Q: The target is a YkgJ family cysteine cluster protein from a Nitrospirota bacterium.

Target: MMILDSQRDAEVDERETLSAEQIALEIKRVFEEISPLIESFTSLVCPTCMNVCCRHKHSLYDEEDRLFLNALGVGAENNLNLDPEGPCEFLKETGCVRPRWLRPFRCTWYFCEGLLKYMPEASGKRYREMVKKLNDLIELRKKLLSIKKAPL

Starting nanobody, numbered sequentially: QVQLQESGGGLVQAGGSLRLSCAASGTSSRILAMGWYRQAPGKEREFVATIYYGGSTDYADSVKGRFTISRDNAKNTVYLQMNSLKPEDTAVYYCAVFVLVGGDDGGLTLYWGQGTQVTVSS

Predicted starting complex, target first:
Amino acid sequence: MMILDSQRDAEVDERETLSAEQIALEIKRVFEEISPLIESFTSLVCPTCMNVCCRHKHSLYDEEDRLFLNALGVGAENNLNLDPEGPCEFLKETGCVRPRWLRPFRCTWYFCEGLLKYMPEASGKRYREMVKKLNDLIELRKKLLSIKKAPL
Amino acid sequence: QVQLQESGGGLVQAGGSLRLSCAASGTSSRILAMGWYRQAPGKEREFVATIYYGGSTDYADSVKGRFTISRDNAKNTVYLQMNSLKPEDTAVYYCAVFVLVGGDDGGLTLYWGQGTQVTVSS
Repeated sequence: MMILDSQRDAEVDERETLSAEQIALEIKRVFEEISPLIESFTSLVCPTCMNVCCRHKHSLYDEEDRLFLNALGVGAENNLNLDPEGPCEFLKETGCVRPRWLRPFRCTWYFCEGLLKYMPEASGKRYREMVKKLNDLIELRKKLLSIKKAPL
Repeated sequence: QVQLQESGGGLVQAGGSLRLSCAASGTSSRILAMGWYRQAPGKEREFVATIYYGGSTDYADSVKGRFTISRDNAKNTVYLQMNSLKPEDTAVYYCAVFVLVGGDDGGLTLYWGQGTQVTVSS
């Protein structure tokens, strides 16, 4: 694992002196942009496969999810009273009821094998755009983590 | 789990060509994209080219028309053909592989190679 904190100061700091809130707002924006791209694929595939991927254990926030939501001033509570192998509490007949930015990041990066094969065949352009936005989310989440965990 | 082996760097005169290779082992069915980044001394690592599962490509403006990315799926290997090289292309070139590791404990991970030096002399 590579730690870049000291290297970051010399060249990146002036270009990236964003507050944690500003980085979180950018993360939210990328979630909002990627959501229709992902849904353009999943809406045709997942209704007949529903409930296989959305289990309660996958609805729990990790540390980076909580840092992001907290930076927006939004609560990030995990419900630990449900069966982890049971269905996700937010999955309803029409799909997930949460906007994508409120879901754990796993809900945005996870794709079953069939979906992974389907997406680039259905649209290479939308697939490429989706992958670029996934990478953007990873990098922004790393940036937010480094700010919140940096020693003072 | 993913191991990347880069090769093909070296010293070349301006106007010359090089071909970089990067072989990925440890996973093949979950690679979302493979690509190349570069880092010149004292600068940030910058995007060069990506090839996506399914074959579409994307290039940095500074290399369009000169560099071509391609892949061999049977070998899980990505190539960067670099033509009309300029001194400004001098950098360490890093292979990057964007992988979805499946399962309940899986994740989305960008793996980096160790880099291969490209030096373009005038």

A: The structures and binding effects here are model predictions, so experiments might show something different.

Q: The first step is L100Y+L108H in the binder's CDR3. L100 rests against target W109 and L116, and L108 against target W109, L134 and I138. What happens?

A: Computed binding stays about level, so the starting sequence remains the working design. In a shifted pose, Y100 keeps target L116 and hydrogen-bonds to the target's F111 backbone. H108 meets target F111, Y127, V131 and L134, hydrogen-bonding to Y127, while binder L32 loses its backbone bond to that tyrosine. Gains and losses may cancel.

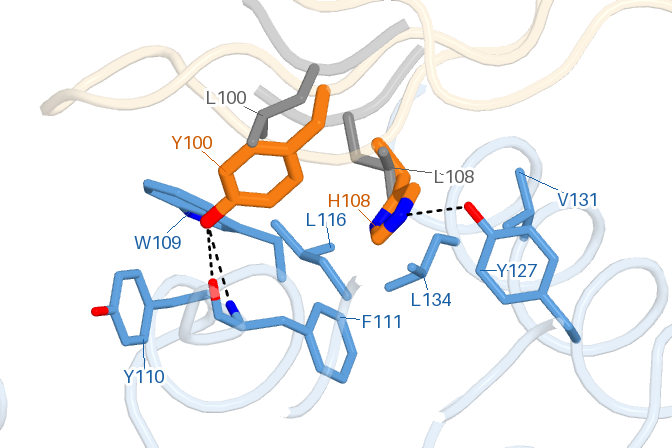
L100Y+L108H near target W109, F111 and Y127, with the old binder laid onto the new pose, old side chains gray, new ones orange and target residues blue. Here and below, any dashes link polar atoms that lie close in one sampled model; the discussion ignores those that don't recur across predictions.

Q: What about Y52W in CDR2, where the tyrosine lies against target Y127, R128 and V131?

A: Predicted affinity falls sharply, and the binder has no reliable placement. The larger ring may not fit in this design's arrangement.

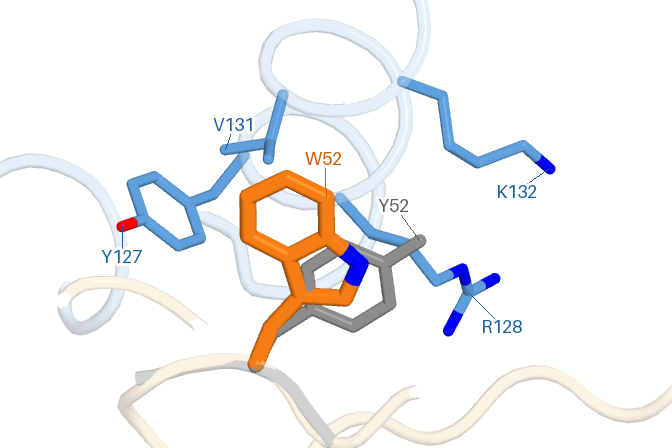
Y52W laid onto the earlier pose, beside target Y127, R128 and V131.

Q: Next is Y53F+L108E. Y53 touches target P120 and Y127, and L108 sits on target W109, L134 and I138.

A: Computed binding goes far down, with no dependable pose. Putting a charge on that hydrophobic patch is a plausible cost, though the lost hydroxyl at binder position 53 could also matter.

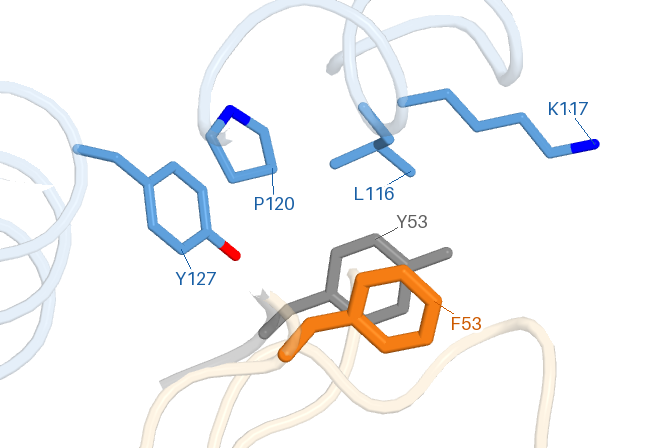
Y53F laid onto the earlier pose, near target P120 and Y127.

Q: And Y53W+F98N? Y53 has those same neighbors, while F98 in CDR3 covers target V131, L134, N135 and I138.

A: There is a large fall in predicted affinity, and no convincing complex emerges. Small, polar asparagine probably cannot cover that helix face as phenylalanine does, but its effect cannot be separated from the tryptophan's.

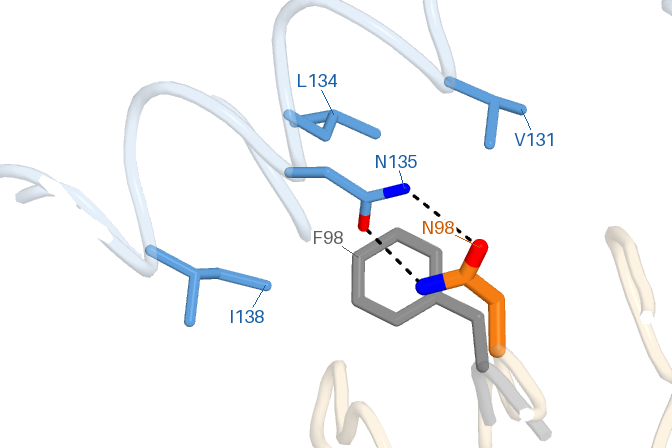
F98N with target V131, L134, N135 and I138.

Q: What does L108F do alone, replacing the leucine on target W109, L134 and I138?

A: It sends computed binding steeply down and leaves the pose uncertain. Being hydrophobic is apparently not enough here. Histidine is tolerated alongside L100Y, so the trouble may be this particular ring's fit in an otherwise unchanged loop.

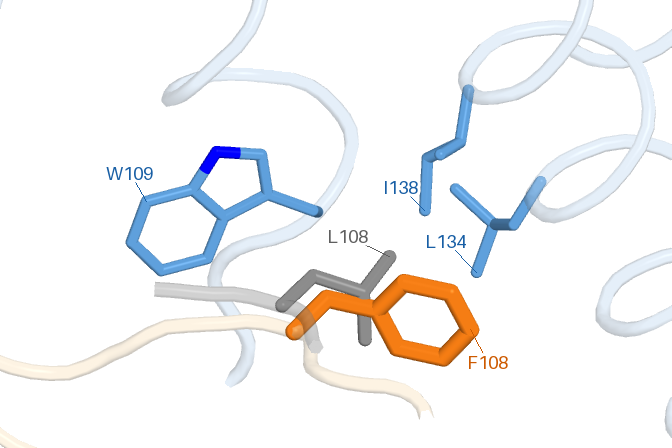
L108F with target W109, L134 and I138.

Q: How about Y53N+S56D? Y53 leans on target P120 and Y127, and S56 only grazes target G124 and R128.

A: Predicted affinity rises, and this becomes the working design. N53 keeps both of the tyrosine's partners, while D56 settles against target G124 and forms a salt bridge with R128. The new charge pair is the likely benefit, although neither change is tested alone.

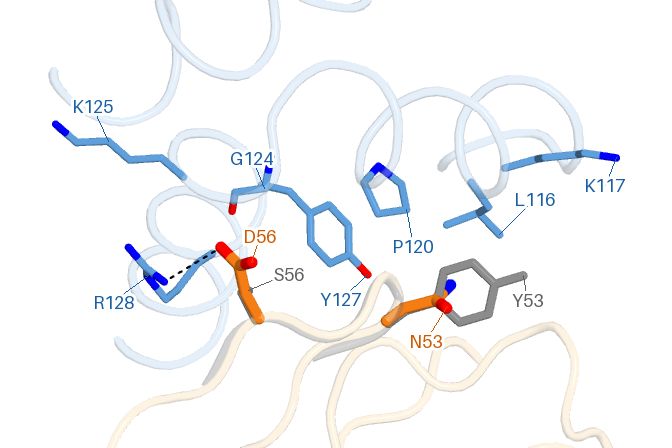
Y53N+S56D with target P120, G124, Y127 and R128.

Q: Then comes S29G+G106L. S29 in CDR1 has no lasting target contact, and G106 in CDR3 brushes target W109.

A: Computed binding goes down, so both are dropped. The pose shifts, yet G29 stays free of the target and L106 still only brushes it. The contacts do not explain the loss, though adding or removing glycine can alter a loop's shape.

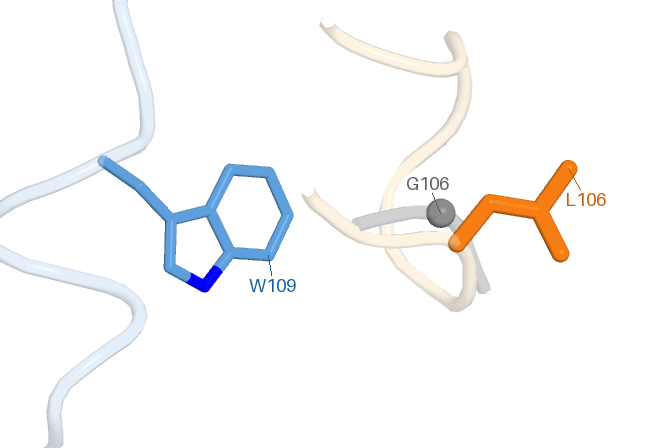
G106L beside target W109.

Q: What of S29F+Y52W+G102Y+L110Q? S29 and G102 have no stable partners, Y52 lies on target Y127, R128 and V131, and L110 just reaches target N135 and E139.

A: Computed binding goes up, and all four join the working design. In a shifted pose, W52 meets target L4, R128, V131 and K132. Y102 rests on target Y110 and hydrogen-bonds to the F111 backbone, while binder Q110 bonds to target N135. F29 makes no steady contact. Binder R30 gains target E113, though the losses include binder D58's salt bridge to target K132.

Since Y52W alone is so costly in the starting design, the other changes probably let the tryptophan fit. No single one can take the credit.

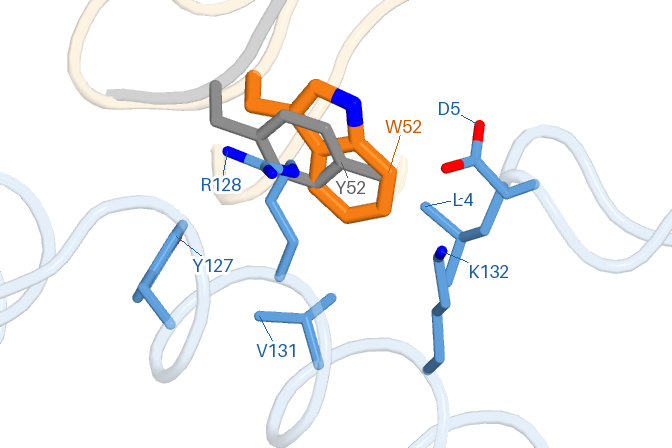
Y52W among target L4, R128, V131 and K132.

Q: T109Y alters a CDR3 residue with no regular target contact. What follows?

A: Predicted affinity rises, and the change is carried forward. The tyrosine has no regular contact either, so the interface offers no explanation. An effect on the loop's conformation is one possibility.

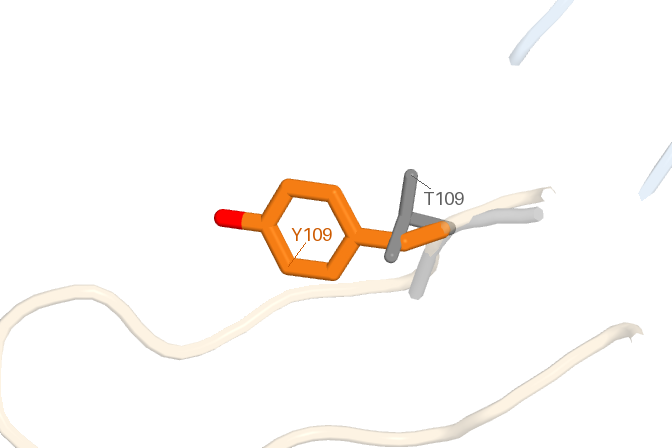
T109Y, with no target residue close enough to draw.

Q: And L32F in CDR1? The leucine touches target V131 and makes a backbone hydrogen bond to target Y127.

A: Predicted affinity falls a long way. F32 reaches target F111, L116, Y127 and V131, but binder Q110 loses its bond to target N135. The ring may disturb the fit elsewhere, despite having more neighbors itself.

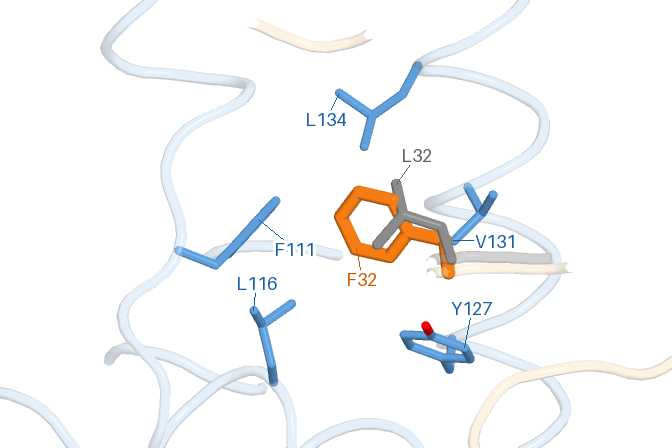
L32F with target F111, L116, Y127 and V131.

Q: Next is A33V+D58E+V101I+Y102W. A33 lightly touches target I3 and L4, D58 skims target R128, and V101 skims target W109. Y102 sits on target Y110 and bonds to the F111 backbone.

A: Computed binding is essentially unchanged, and the working design stays. W102 keeps the tyrosine's contacts and adds target E113 and L116. V33 rests on target L4, while E58 and I101 remain marginal. Other contacts form with target M1 and I3, but binder F98 loses target L134 and binder L100 loses target Y110, suggesting an even trade.

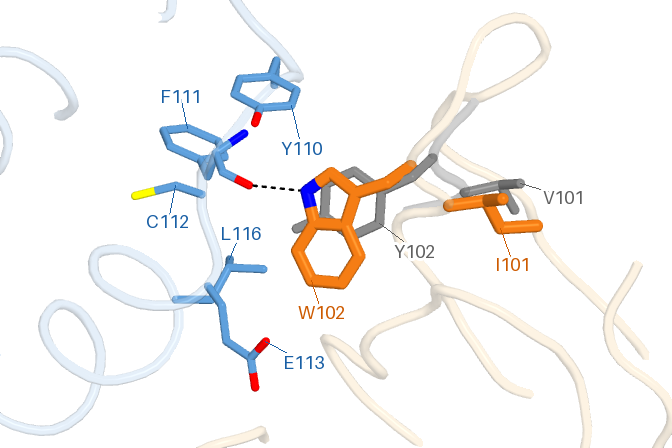
V101I+Y102W near target Y110, F111, E113 and L116.

Q: What about L32T+V97A+L100N+G107N? L32 engages target Y127 and V131, and L100 now lies across target W109, Y110 and F111. V97 has no consistent contact, and G107 grazes target W109.

A: Down goes computed binding, by a wide margin, with no trustworthy pose. Replacing two interface leucines with polar residues probably sacrifices hydrophobic packing, though any of the four changes may contribute.

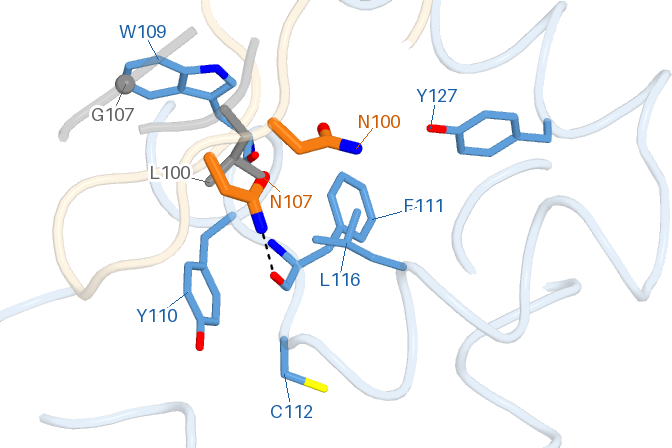
L100N+G107N near target W109, Y110 and F111.

Q: How does L32Y+G54L+D58S+Q110E fare? L32 again starts on target Y127 and V131. G54 and D58 brush target P120 and R128 respectively, and Q110 hydrogen-bonds to target N135 and E139.

A: Predicted affinity falls heavily, and the binder's position is unresolved. Tyrosine may crowd position 32, as phenylalanine seems to, and the new glutamate could repel target E139.

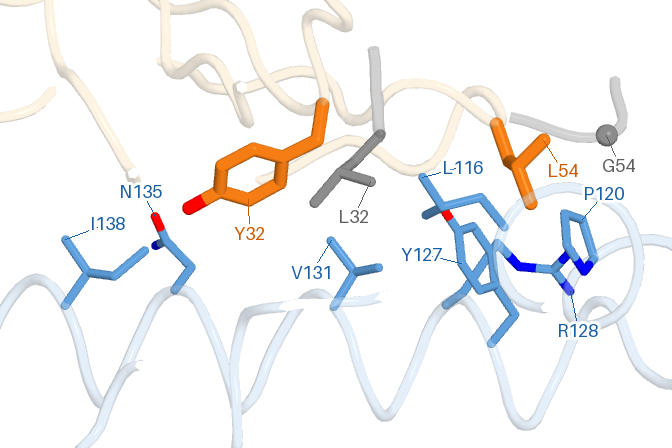
L32Y+G54L near target P120, Y127 and V131.

Q: Now A33D+W52F+N53Y+Y102T. A33 skims target I3 and L4, and W52 covers target R128, V131 and K132. N53 touches target Y127 and bonds to the L116 backbone, while Y102 holds target Y110 and F111.

A: Computed binding goes down greatly, and the binder adopts a different pose. D33 meets target W109, F52 meets target R106, Y53 contacts target E64 and F105, and T102 hardly reaches target N135. Together the changes seem to remove what favors the earlier orientation.

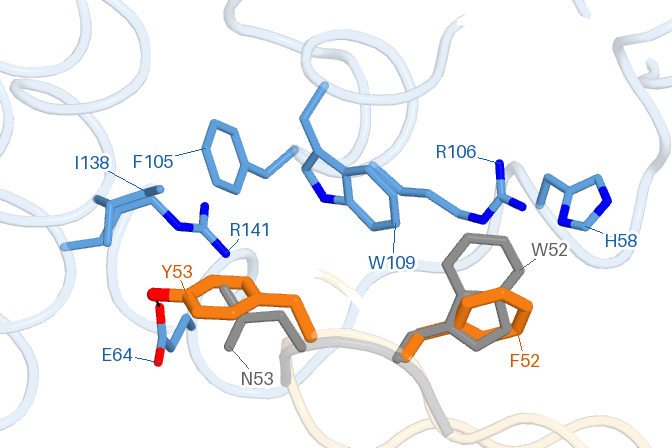
W52F+N53Y near target E64, F105 and R106, with the old binder laid onto the new pose.

Q: What happens with A96D, at the base of CDR3, where alanine has no persistent target contact?

A: Predicted affinity falls. D96 finds no target partner either, and binder Q110 loses its bond to target N135. A charge here may unsettle the loop's support.

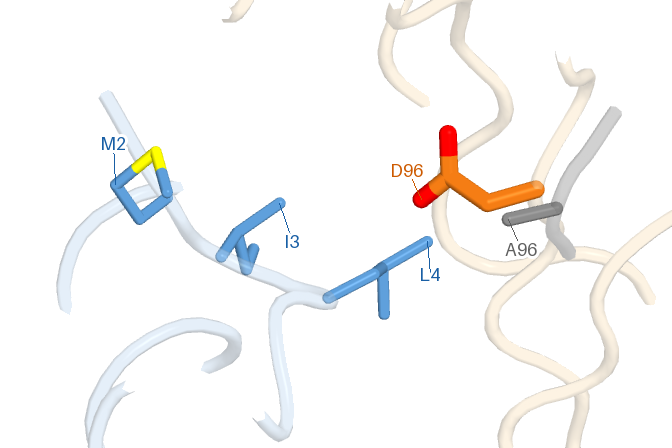
A96D with target M2, I3 and L4.

Q: And W52R+D56S+Y102L+G106A? W52 lies on target R128, V131 and K132, and D56 pairs with that arginine. Y102 engages target Y110 and F111, and G106 grazes target W109.

A: The result is a steep fall in predicted affinity, without a credible pose. A likely cause is placing arginine beside two positive target residues while removing the binder's nearby acid. Losing two aromatic rings may add to it.

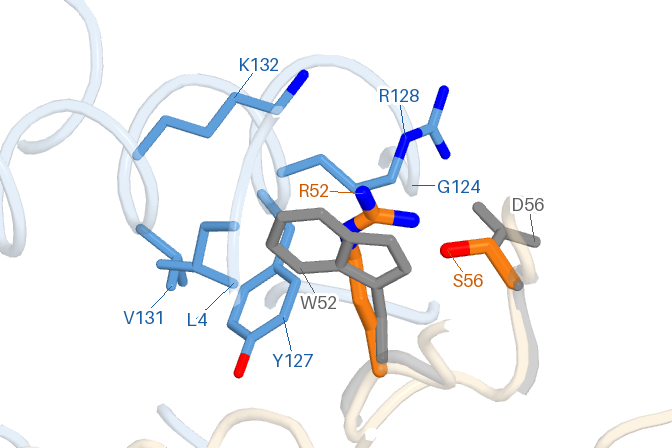
W52R+D56S laid onto the earlier pose, near target R128, V131 and K132.

Q: What about A33I+W52Y+Y102L+D105R? A33 brushes target I3 and L4, W52 covers target R128, V131 and K132, Y102 holds target Y110 and F111, and D105 has no steady partner.

A: Computed binding goes sharply down. I33 touches target V131 and Y52 lies on target Y127, R128 and V131, but neither L102 nor R105 holds the target. Binder L100 loses target Y110 and F111, and binder L32 loses its bond to target Y127. An aromatic at 102 may help seat CDR3, though this step does not isolate it.

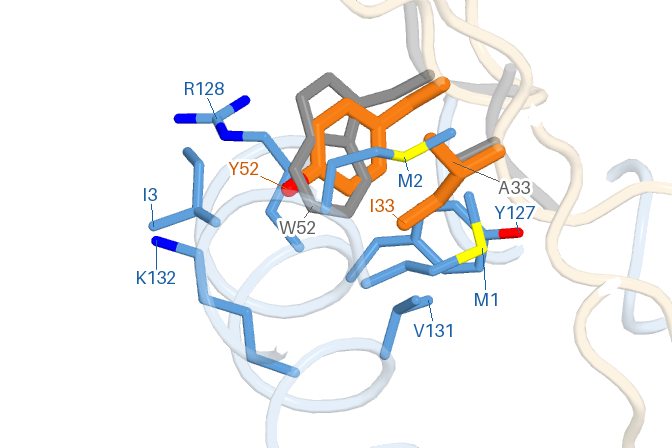
A33I+W52Y near target I3, Y127, R128 and V131.

Q: Which design comes out best overall?

A: The one carrying S29F+Y52W+Y53N+S56D+G102Y+T109Y+L110Q. Its predicted affinity is far above the start's, and its interface is modelled with confidence.

Final design: QVQLQESGGGLVQAGGSLRLSCAASGTSFRILAMGWYRQAPGKEREFVATIWNGGDTDYADSVKGRFTISRDNAKNTVYLQMNSLKPEDTAVYYCAVFVLVYGDDGGLYQYWGQGTQVTVSS

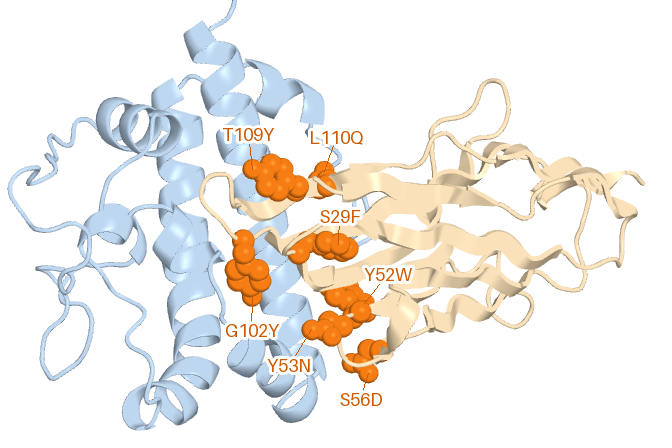
The whole final complex, with the target pale blue, the binder pale orange and side chains that differ from the start as orange spheres.

Q: So what does this target want from a binder?

A: The predictions favor a closely fitted hydrophobic center: binder F98 on target V131, L134 and I138, binder L108 on target W109, L134 and I138, and binder L100 on target W109, Y110 and F111. They also favor leucine at binder position 32, beside target Y127 and V131. Aromatics flank this center, with tyrosine or tryptophan at binder 102 against target Y110 and, given suitable accompanying changes, binder W52 across target R128, V131 and K132.

Around these, the favored design has matched polar partners. Binder D56 and R30 form salt bridges with target R128 and E113 respectively. Hydrogen bonds link binder Q110 to target N135 and E139, binder N53 to the target's L116 backbone, and framework Y37 to the target's M2 and L4 backbone. Binder Y109 helps computed binding without a steady contact.

The predictions argue against phenylalanine at binder 32 or 108 and aspartate at 96. Less certainly, because the evidence comes from combined changes, they disfavor small polar residues in the hydrophobic center, losing the ring at 102, and charges that face like charges on the target.